# Design review: a 72-residue minibinder against an HMA domain

The target is a bacterial HMA domain-containing protein, and the sequence used may be one domain of it.

Target sequence: MAQKVVREWLVPDMTCDGCVQAIRRSLSGLAGVEQVAIELNTKRVQVQFDPTQILADAIQQRIEQAGFTPQPAPPTEGE

Starting binder: NFNFPSPEARRLHEKARREIFRGIREMERRGKDAEVVRIRAEGVFRAFGQGKISERIFASHVRKIHRVIRAQ

A model of the two together, with the target as the first chain:
């Protein structure tokens, strides 16, 4: 049974709407990535993925290959 | 309608834009997928021309975009 995993990265050098679109585009092509939510104001990239198809490290490496510096981040609670 | 803070900033923007988009066109000619780097470059140049990012942040993006292009 496929289980969905949600992980989040801080991407401090995501500084404009073009950066958001580039990251979204780079992740949309990965098999196993199901949803991508990006918040520019908080520099957060959240990805829902199927861990039988892709691991969090590969998602992080794809963001690095797009030229950004992602850092793993804990989930935000509240708002 | 972009406005630049000085003639020097305008010249730097125009030079960087020409160099980066030439590199992107070379990637496309070689059959590489340039869509991600093109999206980033267009957004960075727009944000700099609108005054939304500083010259220092702009230069940092330009260096990273060049690195991505060279890696292809």

Every structure and every outcome below was computed; no laboratory measurement of affinity supports them, so they should be read as predictions.

## The loop facing Thr15

Trial 1 made the edit I53E. Ile53 sat in the binder's loop between helices 2 and 3, where it made only marginal contact with the target's Thr15. The edit exchanged a greasy side chain for a longer, negatively charged one.

With I53E made, binding to the target was predicted to be far better than with the starting design, and the edit was carried forward. In the model, Glu53 formed a hydrogen bond to Thr15. The likely reason is polarity: threonine carries a hydroxyl group that glutamate can engage and isoleucine cannot.

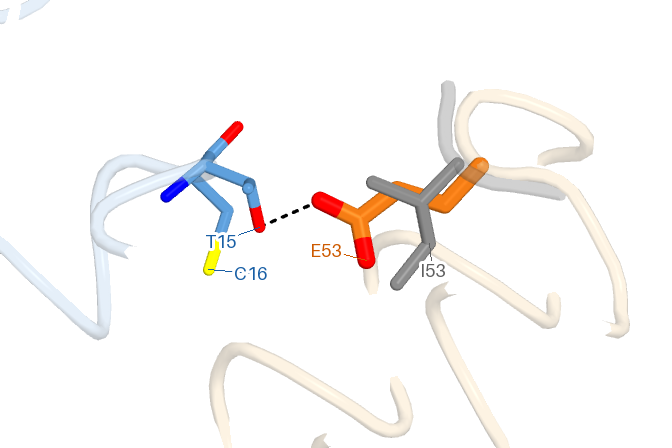
Close-up of I53E beside target residues Thr15 and Cys16, with the old side chain in gray, the new one in orange and the target's residues in blue. Here and below, any dashes link polar atoms that lie close in one sampled model; the text counts only contacts that most of the models share.

## Helix 2 across Ala22, Arg25 and Phe68

Trial 2 made the edit R40Y. In the running best, the binder's Arg40, on helix 2, lay against the target's Phe68 and its side chain made a hydrogen bond to the backbone of Gly67. Tyrosine would replace a flexible positive charge with an aromatic ring.

In the R40Y variant, the binder's hold on the target was predicted to be stronger, and Tyr40 joined the running best. The modelled hydrogen bond to Gly67 was gone, but the new side chain rested against both Ala22 and Phe68. An aromatic ring probably suits these two nonpolar neighbors better than a charged chain does.

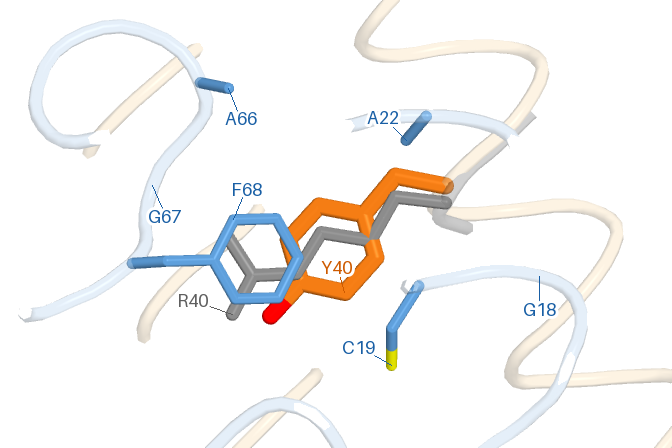
Close-up of R40Y with target residues Gly18, Cys19, Ala22, Ala66, Gly67 and Phe68.

Trial 3 combined two edits on helix 2, E35M and Y40H. Glu35 made a salt bridge with the target's Arg25 and lay against it, while Tyr40 was in contact with Ala22 and Phe68. The pair removed a negative charge at one position and swapped a phenol ring for a smaller, more polar ring at the other.

Once E35M and Y40H were made, the interaction with the target was predicted to be severely undermined, so neither was kept. The model gave no reliable placement for either new side chain. Methionine cannot replace the charge pairing with Arg25, which may have contributed, but the trial does not separate the two edits.

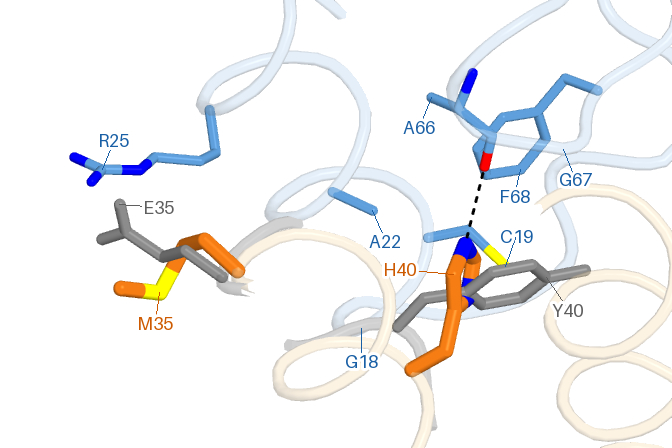
Close-up of Y40H and E35M with target residues Gly18, Cys19, Ala22, Arg25, Ala66, Gly67 and Phe68.

Trial 4 made the edit I39V. Ile39, also on helix 2, touched the target's Gln21, Ala22 and Arg25. Valine keeps the nonpolar character but is one carbon shorter.

If I39V was made, binding to the target was expected to be poorer, and Ile39 stayed. Val39 still met Gln21 and Ala22 in the model, but its contact with Arg25 was lost. The smaller side chain probably covers less of this surface.

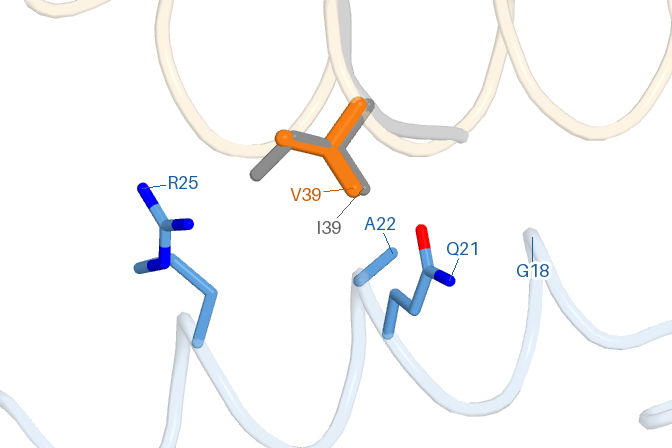
Close-up of I39V with target residues Gly18, Gln21, Ala22 and Arg25.

Trial 5 made the edit G43L. Gly43 on helix 2 had only slight contact with the target's Cys16 and Gly18. Leucine would put a sizeable nonpolar side chain where the binder had none.

In the G43L variant, the binder's hold on the target was predicted to be much weaker, and the edit was dropped. The model could not place the variant reliably against the target, so there are no new contacts to interpret. One plausible reason is bulk: a position already near the target without a side chain may have no room for leucine.

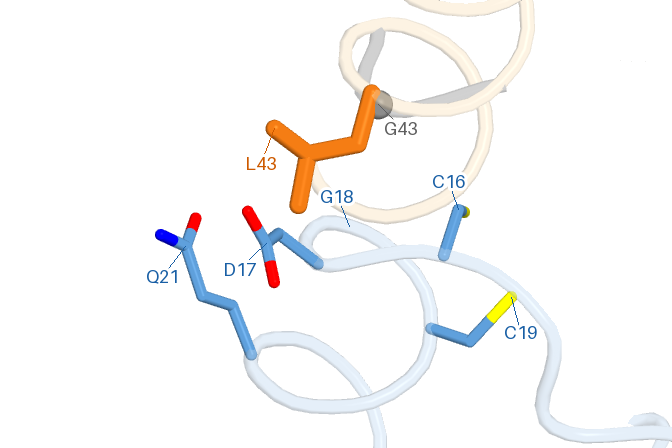
Close-up of G43L, with the variant laid onto the earlier design's pose, beside target residues Cys16, Asp17, Gly18, Cys19 and Gln21.

Trial 6 made two edits, I39G on helix 2 and I57A on helix 3. Ile39 had the contacts with Gln21, Ala22 and Arg25 already described, and Ile57 lay against the target's Thr15. Both edits cut away nonpolar side chain.

Once I39G and I57A were made, the interaction with the target was predicted to be badly undermined, and both original isoleucines remained. Neither new residue had a dependable position in the model. Lost nonpolar surface is the likely theme, although the share owed to each edit is unknown.

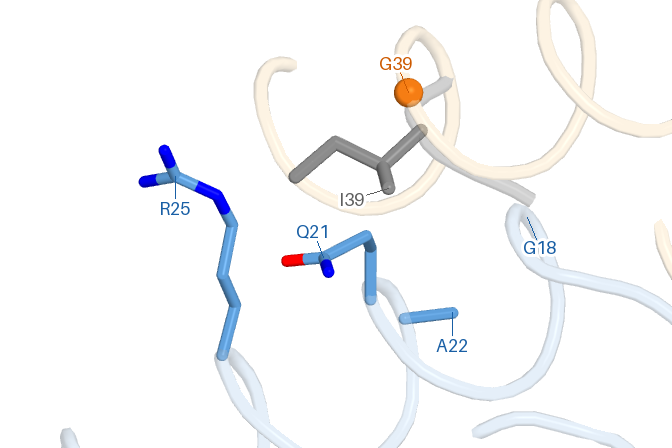
Close-up of I39G with target residues Gly18, Gln21, Ala22 and Arg25.

Trial 7 made the edit V36W. Val36 on helix 2 nestled against the target's Ala22, Arg25 and Ser26. Tryptophan is also largely nonpolar, but far larger.

With V36W made, binding to the target was predicted to be far poorer, so Val36 was retained. Trp36 kept its contact with Arg25 and reached Ala66, but lost Ala22 and Ser26. Elsewhere, the binder's Asp33 gained a salt bridge with Arg25, and Tyr40 gained contact with Cys19. These additions did not rescue the prediction; the indole was probably too large for the place valine had filled.

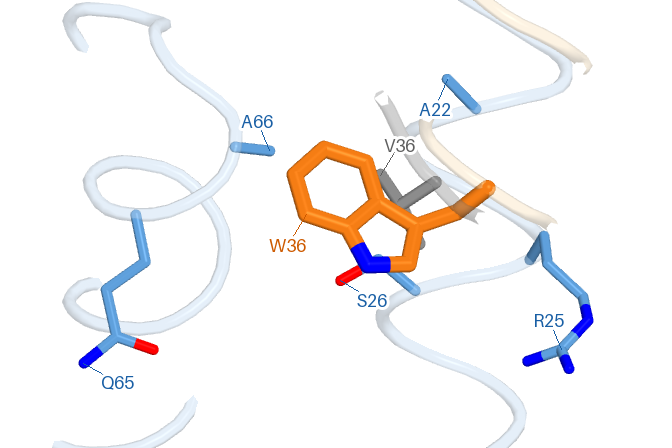
Close-up of V36W with target residues Ala22, Arg25, Ser26, Gln65 and Ala66.

## The loop and the charged end of helix 3

Trial 8 made the edit E53P. By this point, Glu53 in the binder's loop held a hydrogen bond to the target's Thr15. Proline is compact, nonpolar and conformationally rigid.

In the E53P variant, the binder's hold on the target was predicted to be much weaker, and Glu53 stayed in place. Pro53 had no lasting contact with the target in the model. Its side chain has no polar group with which to replace the lost hydrogen bond, a likely part of the cost.

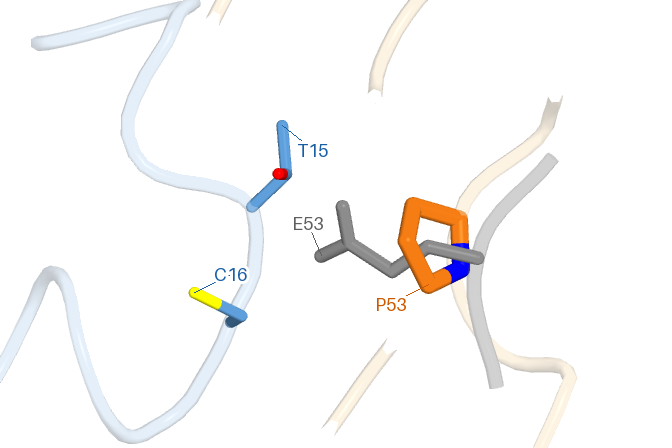
Close-up of E53P with target residues Thr15 and Cys16.

Trial 9 made the edit K64R. Lys64 on helix 3 lay against the target's Asp13 and formed a salt bridge with it. Arginine carries the same positive charge on a bulkier end group.

Once K64R was made, the interaction with the target was predicted to be undermined, and the lysine was kept. Arg64 showed the same contact and the same salt bridge with Asp13, so the modelled contacts do not explain the loss.

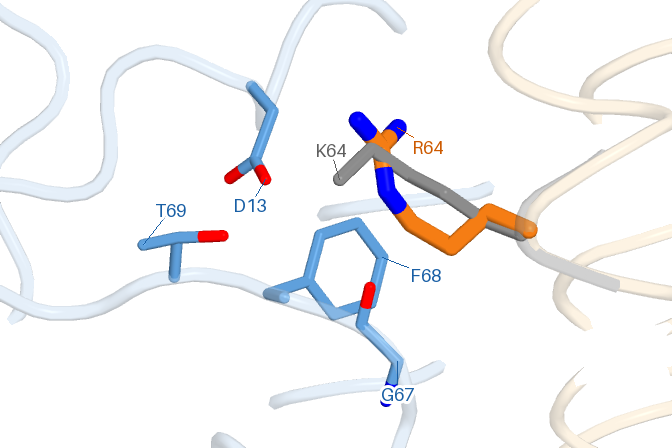
Close-up of K64R with target residues Asp13, Gly67, Phe68 and Thr69.

## Away from the contact surface

Trial 10 made two edits, H13Y on helix 1 and F45L on helix 2. Neither His13 nor Phe45 had a lasting contact with the target. The first edit introduced a phenol ring, and the second replaced an aromatic side chain with a branched aliphatic one.

If H13Y and F45L were made together, binding to the target was likely to be better, and both entered the running best. Tyr13 and Leu45 still had no lasting target contact, so the interface offers no explanation. An effect within the binder itself is possible but not shown, and the gain cannot be assigned to either edit.

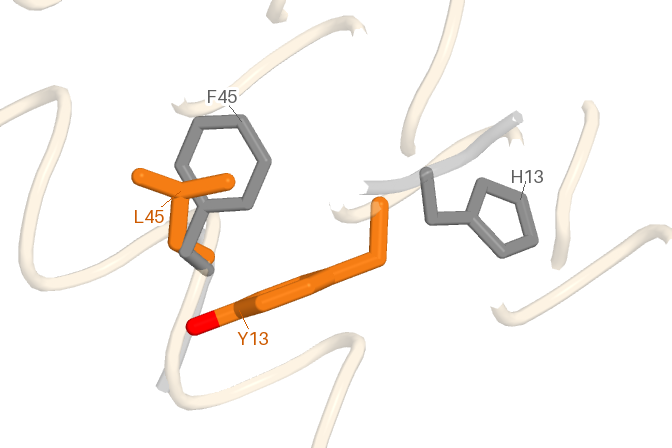
Close-up of H13Y and F45L, where no target residue is near enough to be drawn.

## Tyr40 and Glu53 revisited

Trial 11 made the edit Y40F. Tyr40 was in contact with the target's Ala22 and Phe68. Phenylalanine keeps the aromatic ring and removes only the hydroxyl group.

In the Y40F variant, the binder's hold on the target was predicted to be weaker, so tyrosine remained. Phe40 kept both contacts and added Cys19, while the binder's Ile57 lost its contact with Thr15. The hydroxyl may therefore matter, though the contacts do not show what it did.

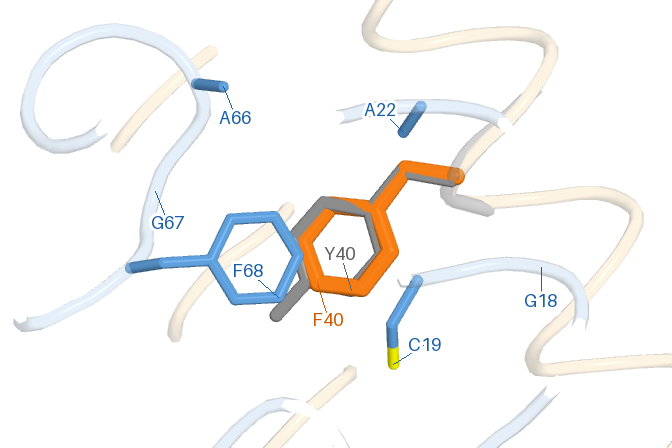
Close-up of Y40F with target residues Gly18, Cys19, Ala22, Ala66, Gly67 and Phe68.

Trial 12 made the edit E53I, which restored the starting residue in a binder that now also carried Tyr13, Tyr40 and Leu45. Glu53 was hydrogen-bonded to the target's Thr15.

Once E53I was made, the interaction with the target was predicted to be undermined, and Glu53 was kept. Ile53 had only a marginal contact with Thr15, and the binder's Ile57 lost its contact there too. As in the first trial, a polar partner for Thr15 appears preferable to a nonpolar one.

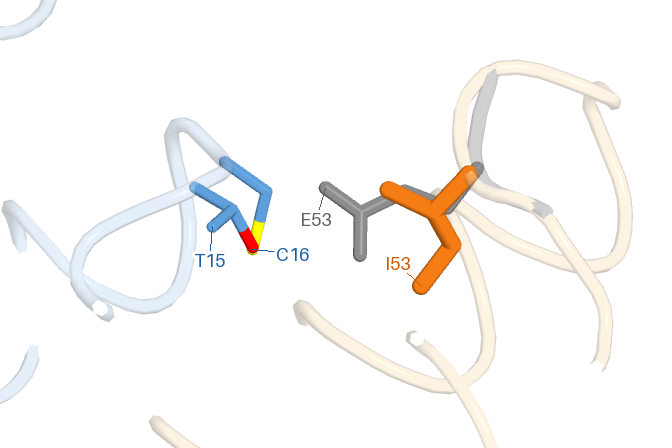
Close-up of E53I with target residues Thr15 and Cys16.

## The charged pairs and the end of helix 3

Trial 13 made two edits, E35A on helix 2 and K64R on helix 3. Glu35 was paired with the target's Arg25, and Lys64 with its Asp13. The first edit removed a charge; the second preserved one.

With E35A and K64R made, binding to the target was predicted to be far poorer, and neither was carried forward. Ala35 only grazed Arg25, while Arg64 kept its salt bridge with Asp13 and also touched Gly67. Val36 gained contact with Ala66. Losing the charge opposite Arg25 probably hurt, but K64R had also looked unfavorable alone, so the blame cannot be divided cleanly.

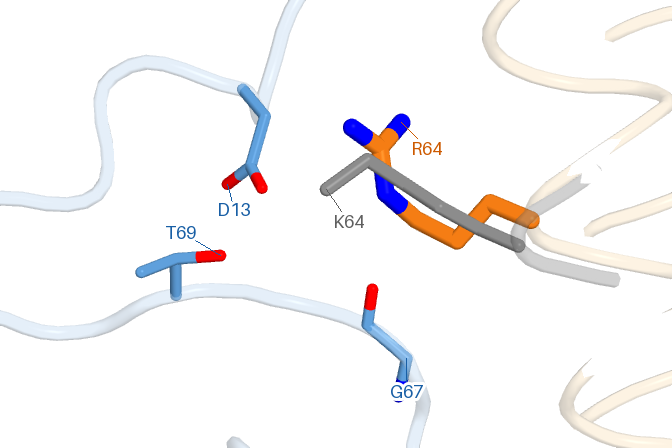
Close-up of K64R with target residues Asp13, Gly67 and Thr69.

Trial 14 made the edit V68Y. Val68, near the end of helix 3, had slight contact with the target's Gln65, Ala66 and Gly67. Tyrosine would add a large aromatic side chain.

In the V68Y variant, the binder's hold on the target was predicted to be much weaker, so valine stayed. Tyr68 made fuller contact with Gln65 and Ala66, yet Val36 lost its contact with Arg25. The added bulk may have disturbed the neighboring fit, making local gains a poor guide.

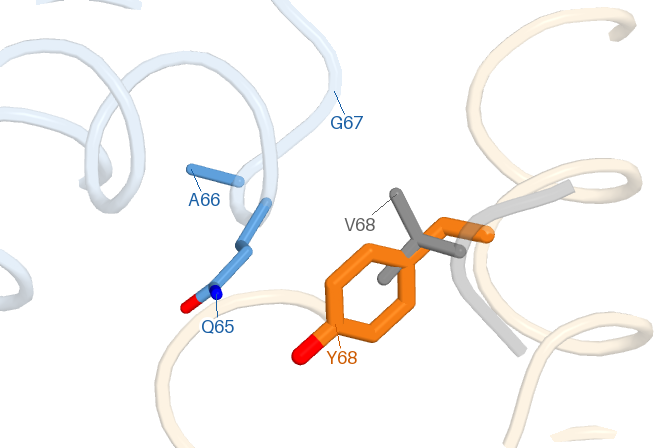
Close-up of V68Y with target residues Gln65, Ala66 and Gly67.

## Helix 2, from Glu35 to Ala47

Trial 15 made two edits on helix 2, Y40N and A47S. Tyr40 lay against the target's Ala22 and Phe68, and Ala47 had slight contact with Cys16. Both edits brought in small polar side chains.

Once Y40N and A47S were made, the interaction with the target was predicted to be heavily undermined, and both were dropped. Asn40 still touched Ala22 and Phe68, and its side chain gained a hydrogen bond to the backbone of Ala66. Ser47 resembled Ala47 in its contact; Val36 gained Ala66, and Ile57 lost Thr15. Loss of the aromatic ring is a plausible cause, but the edits were not tested separately.

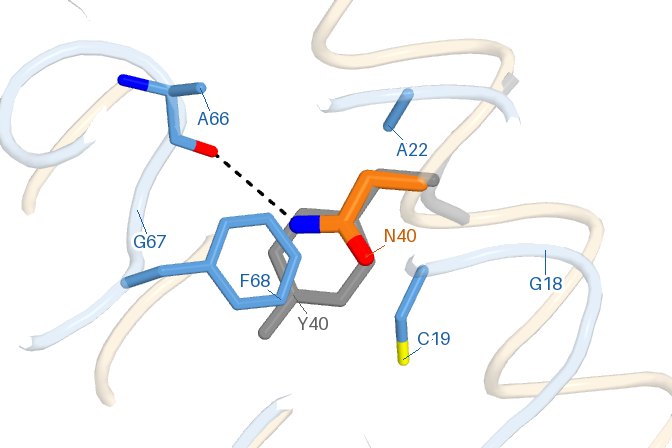
Close-up of Y40N with target residues Gly18, Cys19, Ala22, Ala66, Gly67 and Phe68.

Trial 16 made two neighboring edits, E35R and V36I. Glu35 formed the salt bridge with the target's Arg25, and Val36 touched Ala22, Arg25 and Ser26. One edit reversed a charge, while the other slightly enlarged a nonpolar side chain.

If E35R and V36I were made, binding to the target was likely to be poorer, and the running best was left unchanged. Arg35 had no lasting contact with the target, whereas Ile36 kept all three of valine's. Like charges at Arg35 and Arg25 probably disfavor each other, though V36I was not isolated.

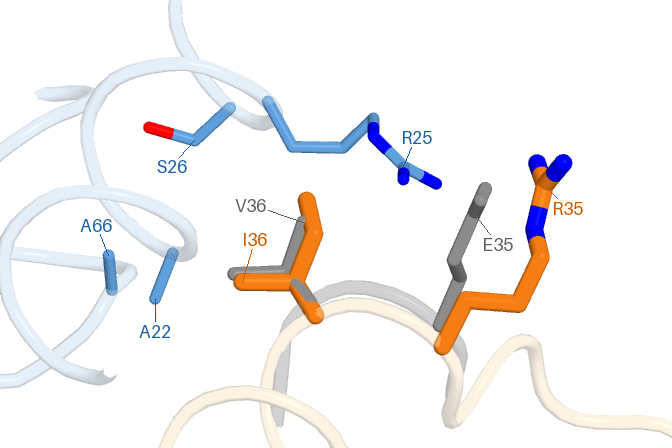
Close-up of V36I and E35R with target residues Ala22, Arg25, Ser26 and Ala66.

Trial 17 made the edit V44A. Val44 on helix 2 had only slight contact with the target's Cys16. Alanine is smaller but still nonpolar.

In the V44A variant, the binder's hold on the target was predicted to be essentially unchanged, and the edit was not carried forward. Ala44 kept the slight contact with Cys16, while Glu53 gained contact with Thr15's surface. The small role of this side chain at the interface fits the neutral result.

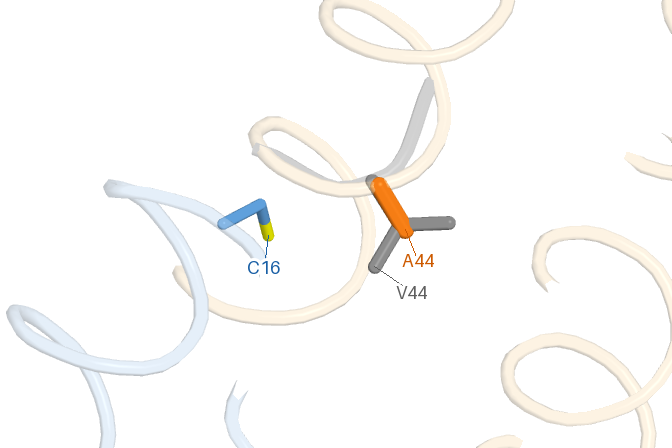
Close-up of V44A with target residue Cys16.

## The final design

The overall best was the running best after trial 10, carrying H13Y, R40Y, F45L and I53E. Its binding was predicted to be far better than that of the starting design, with a confidently modelled interface.

Final binder: NFNFPSPEARRLYEKARREIFRGIREMERRGKDAEVVRIYAEGVLRAFGQGKESERIFASHVRKIHRVIRAQ

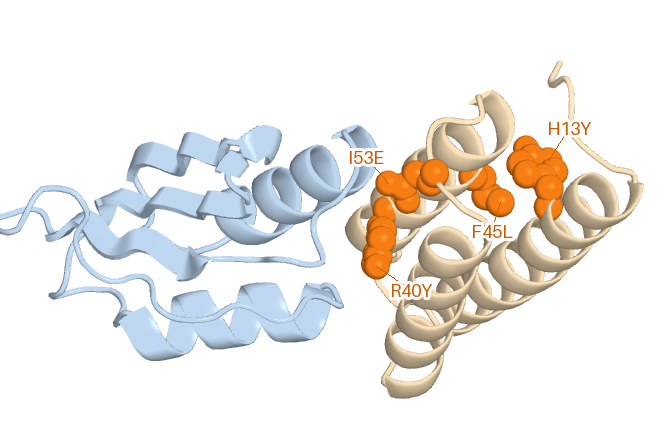
The whole final complex, with the target in pale blue, the binder in pale orange and the side chains that differ from the start shown as orange spheres.

## What this target wants from a binder

The predictions favor a helix 2 that sets nonpolar side chains against the target's Ala22 and neighboring residues, with a negative charge facing Arg25. At position 39, isoleucine was preferred to valine; glycine also fared badly, but only alongside I57A. At 36, valine was preferred to tryptophan, while isoleucine kept the contacts but was tested only with E35R. Glu35 is the sensible default opposite Arg25: methionine, alanine and arginine all came with poorer predictions, though always in pairs.

At position 40, beside Ala22 and Phe68, tyrosine was favored over arginine and phenylalanine. Histidine and asparagine also appeared in poorer variants, each with a second edit. An aromatic ring alone was therefore not enough to match tyrosine.

Near Thr15, the predictions favor glutamate at loop position 53 over isoleucine or proline. Ile57 and His61 on helix 3 also meet Thr15, but Ile57 was changed only in a pair and His61 was never tested. At position 64, lysine facing Asp13 was preferred to arginine, even though both formed the salt bridge.

The predictions advise against adding bulk at Gly43, Val36 or Val68. Position 44 tolerated alanine, while the joint benefit of H13Y and F45L remains unexplained by the interface. The broader lesson is to judge a new contact by what happens to the whole fit: several variants gained contacts and were still predicted to bind less well.